Designing a minibinder for a Microbispora DUF3224 protein

A proline in a target loop, met by two aromatic side chains from the starting binder, marks one end of this site. The target is a DUF3224 domain-containing protein from Microbispora, possibly a single domain of it, and the binder has 83 residues. Nothing here is measured: the structures are computed, and each substitution's effect is inferred from the predicted interface.

Target sequence: MKPFSIKAGSRFYNAPKMLNPEQTNPLPSGMILRNSIVSFRRTVPSFRTREIQRNSRRGRFPMGKTATGTMKWEPWQPQPYAVQDSGPVLSRGTVVNHYTGDLVATGALECLVLTEADGTSPFQGLERVTGSLDGRQGSFVFRLDGVVRPGTAEATLTVVPGSGTGDLKGLRGEARYTSGNVGPDGHAEFTFEYELD

Starting binder: DDDEEEEKKFAKEYGKLYLEFLRAMAKHDESDDEEGDKEFLEEVEKILKKLAKVKKKYPDVDNVKRIEFMLQQIALAVKKVLE

A model of the two together, with the target as the first chain:
């Protein structure tokens, strides 16, 4: 009898090179499976959260700064739960995000996802972000509310008040990201309007 | 226009297959034996056949290739364990 010939899930989903031609990042542990949500070439704009270019009179008001950049995610696998024989499917997601640009940080995201029959997948979650924002070192928590569609993703992220640490104590703000490529080589563009008390 | 209508048709066909995959994963998680692995492989291969048809139908949608590749890698890994 082979000792590992039958194992639930994790052995299959964590096989080297199974999910992604890129090298496995040593930071994530446990089950790894490529994000299965299809990216479509055409982006669907019009998420309710907009960049407020008209409101960027920052020198006068507490909303002082804009940070921009990109975010990439490590391979992850949805974990379906409470599944019925038909209808939309709930999943849990545990995702590690890597921010670059004006925010250089790692995000640890836990989210809940509902996948509908046309691939539309609204999600919500909490993400602890640790790193440097415009040179200020610390951590904070984003509350995420977003949607993934075949080919696109977008989200609104709100800093949870009181969650900032280190040089980010008093951080407040709202970010938005969009992606036209939600596959394993994909990335999101983000804009983060913030202030520090 | 024609691109928006094609995107909606693709979304419905893709969404149906993606839900089938999620359900197959959930069923596989309920088992911890070789029979469960064989059943999972059968479901993954059925989905791959359907994706091949979707890919032919919507040749300008590159992201089907990425999902197809992922499922092919899963199928190979399961086959290797079942040998």
């Amino acid at each position: 009898m082979k000792p590992f010939s039958i194992k639930a899930g994790s052995r299959f989903y964590n096989a080297p090179k199974m999910l992604n031609p890129e090298q496995t990042n040593p930071l994530p542990s446990g089950m790894i499976l490529r994000n299965s949500i299809v990216s479509f070439r055409r982006t669907v704009p019009s998420f309710r959260t907009r960049e407020i270019q008209r409101n960027s009179r920052r020198g006068r008001f507490p909303m002082g700064k804009t940070a921009t950049g990109t975010m990439k995610w490590e391979p992850w696998q949805p974990q379906p739960y409470a599944v019925q024989d038909s209808g939309p499917v709930l999943s849990r997601g545990t995702v590690v995000n890597h921010y670059t640009g004006d925010l250089v940080a790692t995000g640890a995201l836990e989210c809940l996802v509902l996948t509908e029959a046309d691939g539309t997948s609204p999600f919500q979650g909490l993400e602890r972000v640790t790193g440097s924002l415009d040179g200020r070192q610390g951590s904070f928590v984003f509350r995420l509310d977003g949607v993934v569609r075949p080919g696109t993703a977008e989200a609104t992220l709100t800093v949870v008040p009181g969650s900032g640490t280190g040089d980010l104590k008093g951080l407040r703000g709202e970010a938005r990201y969009t992606s036209g490529n939600v596959g394993p080589d994909g990335h999101a563009e983000f804009t983060f309007e913030y202030e520090l008390d | 226009d024609d691109d928006e209508e094609e995107e909606k048709k693709f979304a419905k066909e893709y969404g149906k297959l993606y839900l089938e995959f999620l359900r197959a994963m959930a069923k596989h998680d309920e088992s911890d034996d070789e029979e469960g692995d064989k059943e999972f492989l059968e479901e993954v291969e059925k989905i791959l056949k359907k994706l091949a048809k979707v890919k032919k139908k919507y040749p300008d949608v590159d992201n089907v290739k990425r999902i197809e590749f992922m499922l092919q890698q899963i199928a190979l890994a399961v086959k290797k364990v079942l040998e």

The proline is target P150, and the aromatics are binder F10 and Y14. Substitutions are always in the binder, and each mutant is compared with the parent sequence, meaning the best design so far.

1. Does K12R improve predicted binding? Result: No, it makes it much worse. K12, in helix 1, only grazes target A117 and D118, yet with arginine the model cannot place the binder reliably. The charge is unchanged, and such faint contacts do not explain the loss.

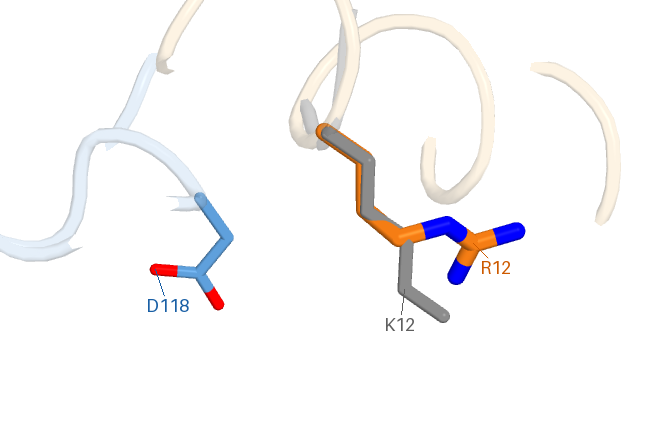
K12R overlaid on the parent's pose near target D118, with the old side chain gray, the new one orange and target residues blue. Here and below, any dashes link polar atoms that lie close in one sampled model; the description keeps to bonds found in a majority of the models.

2. Which direction does predicted binding move with D3K? Result: Nowhere; it stays about flat. Neither side chain holds a steady target contact from the start of helix 1, which may be why the charge reversal matters little. The binder shifts, and its N63 gains a hydrogen bond to the backbone of target P150, but the parent stays.

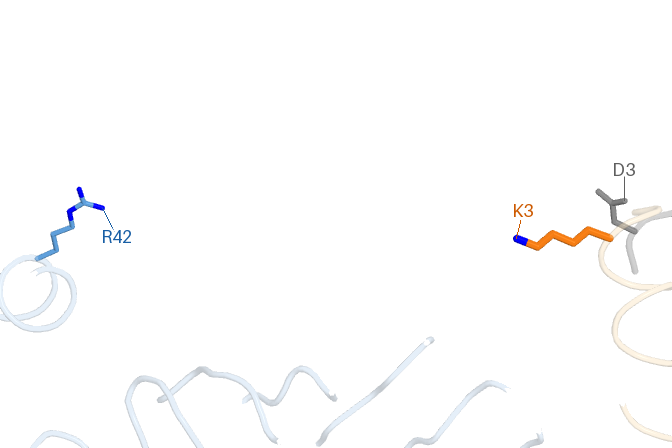
D3K, shown with target R42.

3. Is the binder with L22Y predicted to be weaker or stronger? Result: Much weaker. From helix 1, L22 sits against target P78, P80, V89 and T115. Tyrosine leaves no dependable pose, perhaps because its rigid ring is too large for this mostly nonpolar patch.

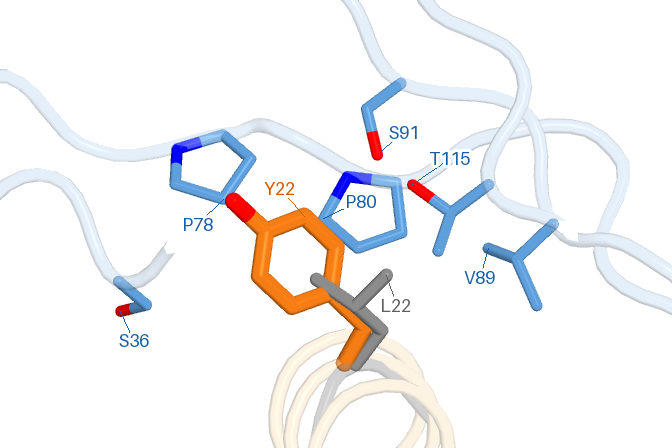
L22Y overlaid on the parent's pose among target S36, P78, P80, V89, S91 and T115.

4. Do A11F, Y14L and Y18I together raise predicted binding? Result: They don't; they lower it sharply. In helix 1, A11 and Y14 rest on target P150, and Y18 on target T115. The mutant adds one ring, removes two and has no trustworthy placement. No single substitution can be blamed.

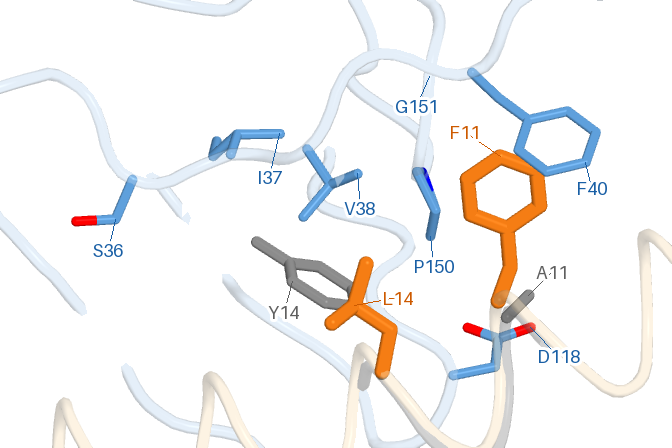
A11F and Y14L overlaid on the parent's pose, with target residues including F40, D118 and P150.

5. Plainly, does A11G help or harm predicted binding? Result: It helps. A11 leans on target P150, whereas in the shifted pose G11 lightly touches target A117, D118, G119 and P150. Glycine usually costs helix stability, but losing the methyl group may let helix 1 settle closer to the target backbone. This mutant becomes the parent.

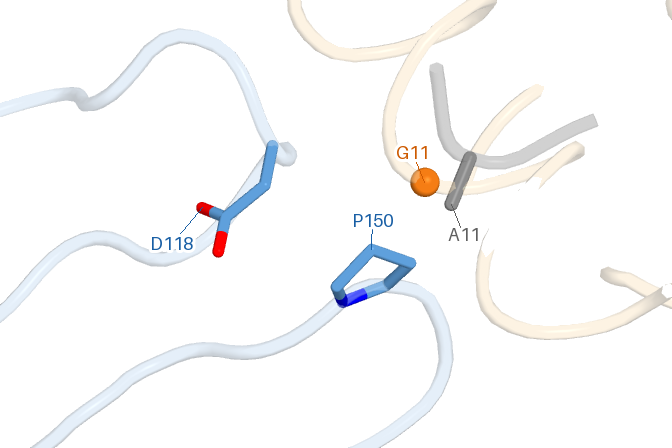
A11G, shown with target D118 and P150.

6. Does S31V improve predicted binding? Result: No, it makes it far worse. S31 lies in the loop after helix 1 with no lasting target contact, and the valine mutant has no convincing pose. Contacts offer no explanation, though a branched, nonpolar side chain may suit this turn poorly.

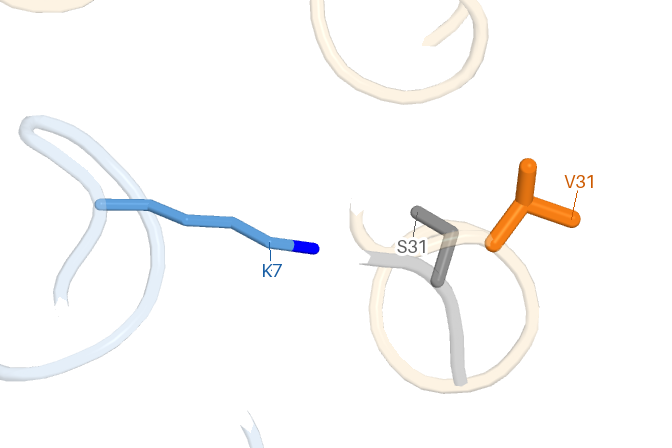
S31V overlaid on the parent's pose near target K7.

7. Which direction does predicted binding move with F21Y, M25Q and D29N together? Result: Upward. In helix 1, F21 rests on target P78, and M25 on target Y13 and P80. Their replacements, Y21 and Q25, both hydrogen-bond to target Q77, and Q25 keeps the P80 contact. Position 29 stays peripheral, brushing target S10 before and K7, Q79 and P80 after. As the pose shifts, target P80 gains binder A26 and loses L22. Pairing polar groups with Q77 plausibly helps, but no substitution is isolated. All three enter the parent.

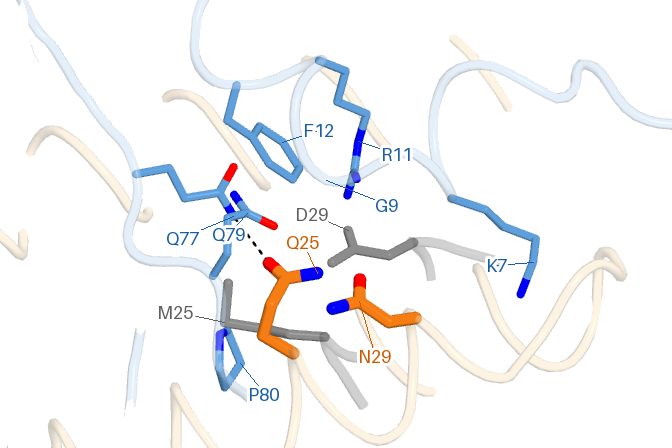
M25Q and D29N, with target residues including K7, Q77, Q79 and P80.

8. Is the binder with F69T predicted to be weaker or stronger? Result: Far weaker. F69, in helix 3, has no steady target contact here, while T69 touches target P28. The binder moves and picks up other contacts, including a backbone hydrogen bond from K16 to target A117, but Q25 loses its bond to target Q77. The ring may support the binder's shape or orientation.

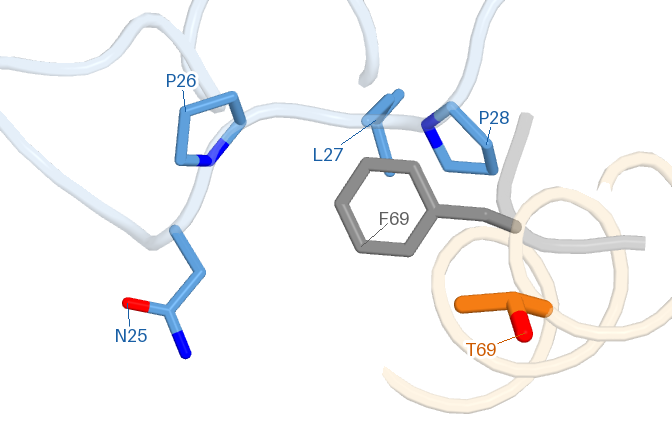
F69T, shown with target N25, P26, L27 and P28.

9. Do A26L, M70A and V78I together raise predicted binding? Result: They don't; it falls steeply. A26 in helix 1 fits against target P80 and V83. In helix 3, M70 lies on target Q77, and V78 skims target I6. The mutant's placement is uncertain. Crowding at 26 or lost packing at 70 could be responsible, but the effects cannot be separated.

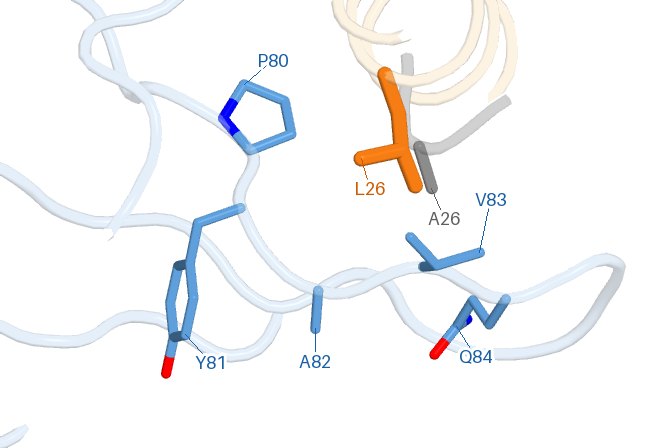
A26L, shown with target P80, Y81, A82, V83 and Q84.

10. Plainly, does L22F help or harm predicted binding? Result: It harms it greatly. L22 now nestles against target P78, V89 and T115, and phenylalanine, like tyrosine, yields no reliable pose. Since phenylalanine has no hydroxyl, the ring's size or shape is the likelier problem in both mutants.

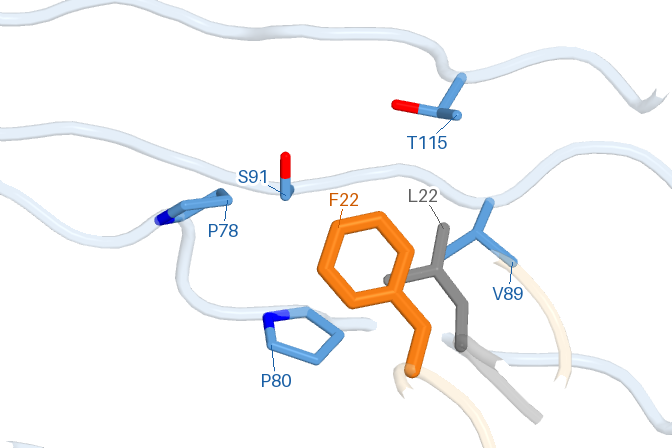
L22F overlaid on the parent's pose among target P78, P80, V89, S91 and T115.

11. Does H28W improve predicted binding? Result: No, it makes it much worse. Late in helix 1, H28 grazes target I6 and K7, whereas W28 finds no steady partner. The binder shifts, L22 trades target P78 for P80, and hydrogen bonds are lost from R23 to the target S86 backbone and from Q25 to target Q77. The larger ring may unseat this end of the helix.

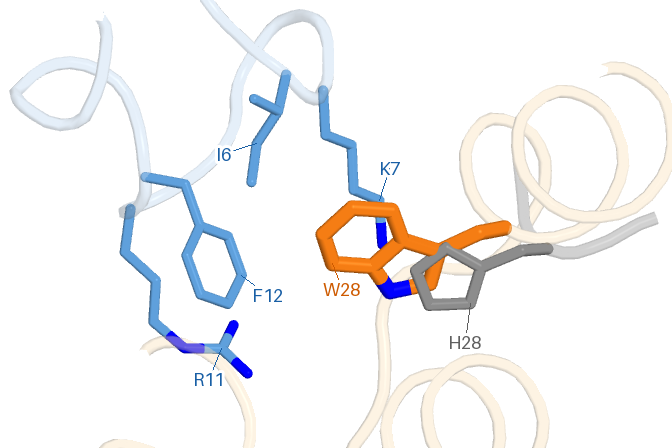
H28W, shown with target I6, K7, R11 and F12.

12. Which direction does predicted binding move with L19Q? Result: It stays roughly level. Midway along helix 1, L19 covers target V89, T115 and A117. Q19 packs against target V89, E116 and A117 and hydrogen-bonds to the backbone of G87 and T115. With a shift in pose, binder K16, L22 and R23 also add contacts. These gains may just offset the cost of burying an amide. The parent keeps leucine.

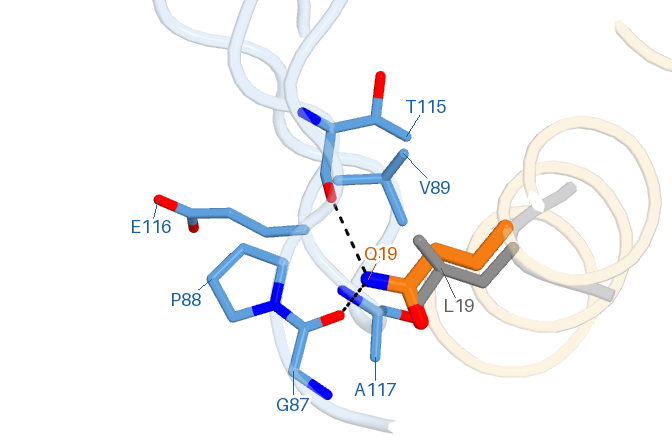
L19Q, shown with target G87, P88, V89, T115, E116 and A117.

13. Is the binder with L19N predicted to be weaker or stronger? Result: Weaker. N19 hydrogen-bonds to the backbone of target E116 and A117 but gives up leucine's packing. In the altered pose, Y14 gains contact with target P150, while G11 loses a backbone hydrogen bond with target G119 and K12 leaves target D118. One carbon shorter than glutamine, asparagine may be unable to bond and pack at once.

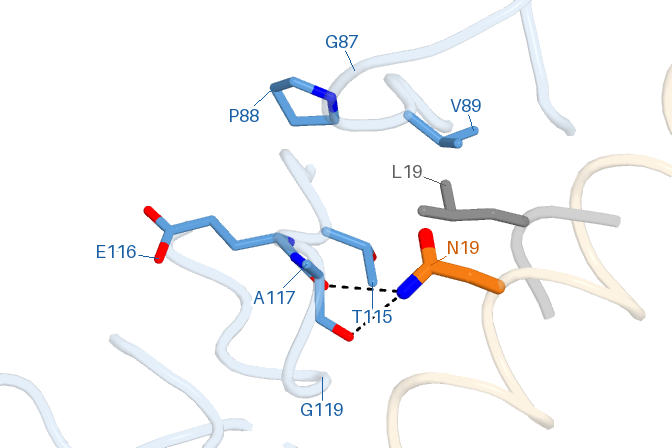
L19N, with target residues including V89, E116, A117 and G119.

14. Does L19E raise predicted binding? Result: It doesn't; it lowers it drastically. Leucine's contacts with target V89, T115 and A117 give way to an unresolved pose. Glutamate has glutamine's length, but its charge is costly to bury and it cannot donate hydrogen bonds to backbone carbonyls, which may explain the difference.

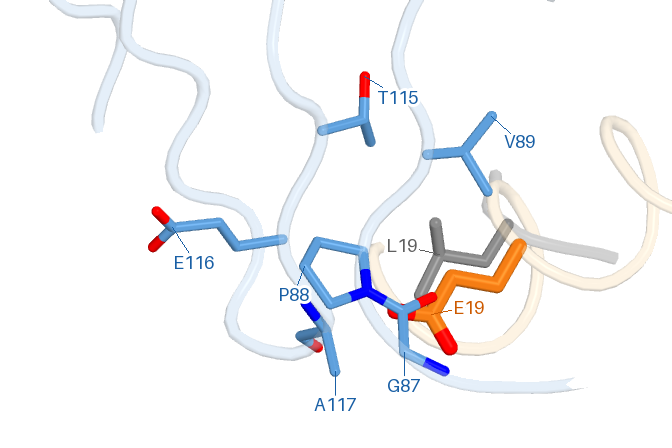
L19E overlaid on the parent's pose, with target residues including G87, V89, T115 and A117.

15. Plainly, does E7R help or harm predicted binding? Result: It helps greatly. Early in helix 1, E7 only brushes target P150, while R7 hydrogen-bonds to its backbone. Proline offers only a carbonyl for this, which suits a donor like arginine. The pose shifts: binder V61 meets target P150, D62 meets target V182, and N63 bonds to the target R149 backbone, though K12 leaves target D118. Arginine may anchor this end and help engage helix 3. This mutant becomes the parent.

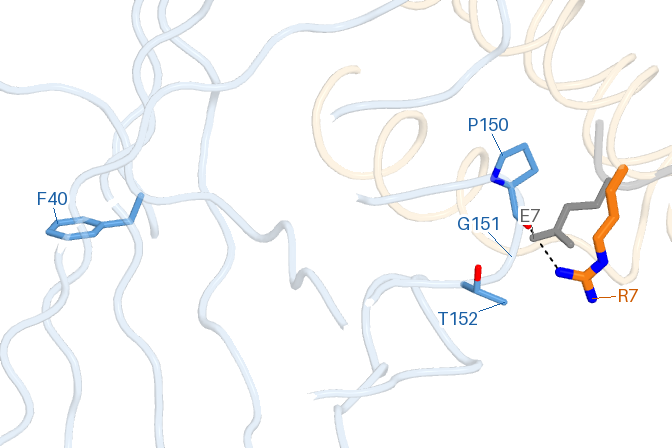
E7R, shown with target F40, P150, G151 and T152.

16. Do Y14N, D62E and A77K together improve predicted binding? Result: No, they make it far worse. Y14 in helix 1 lies over target G119, while in helix 3, D62 touches target V182 and A77 touches target Y13. No credible pose remains. Losing a ring or putting a long, charged chain in a snug spot could each hurt, but neither is tested alone.

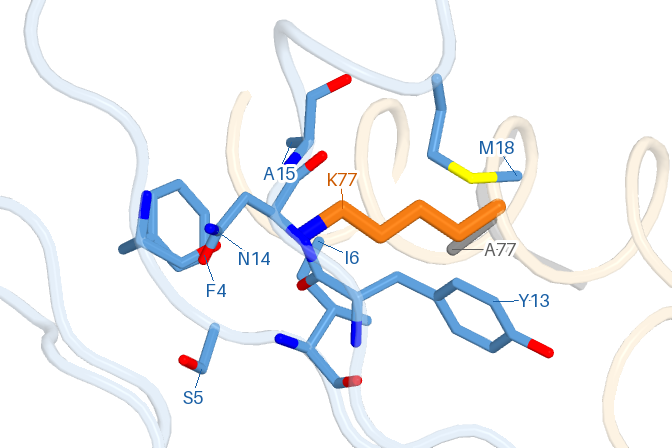
A77K overlaid on the parent's pose, with target residues including I6, Y13, A15 and M18.

The best design is the mutant from trial 15, carrying E7R, A11G, F21Y, M25Q and D29N. Its interface is confidently modelled, and its predicted binding is far better than the starting binder's.

Final binder: DDDEEERKKFGKEYGKLYLEYLRAQAKHNESDDEEGDKEFLEEVEKILKKLAKVKKKYPDVDNVKRIEFMLQQIALAVKKVLE

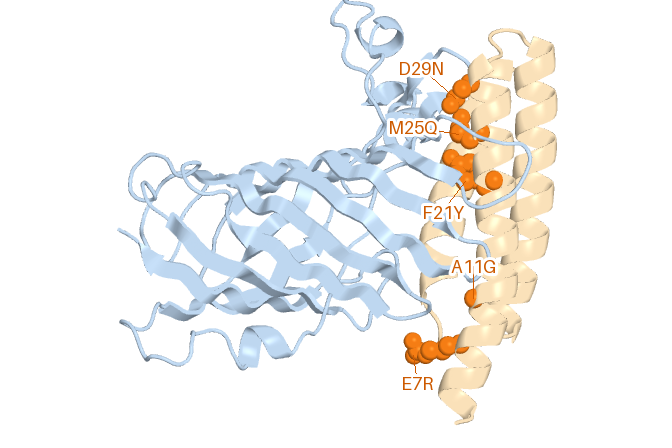
The whole final complex, with the target pale blue, the binder pale orange and side chains that differ from the start as orange spheres.

The predictions favor a binder that lays helix 1 across the site. At one end, they favor arginine at 7 bonding to the target P150 backbone, F10 against that proline, and glycine at 11 bonding backbone to backbone with target G119. In the middle, the patch formed by target P78, V89, T115 and A117 is covered by binder Y18, L19 and L22, with glutamine an acceptable alternative at 19. Farther along, binder R23 bonds to the target backbone from Q84 to G87, and the polar pair Y21 and Q25, tested only together with N29, engages target Q77.

Helix 3 supplies a second surface in the final model, mostly untested position by position. Binder N63 bonds to the backbone of target R149 and G151, while the nonpolar F69, M70, I74, A77 and V81 cover target F4, I6, Y13, Q77 and P78.

The predictions disfavor aromatic rings at 22, asparagine or glutamate at 19, and tryptophan at 28. They also disfavor K12R, S31V and F69T, so a position with little target contact is not necessarily free to change.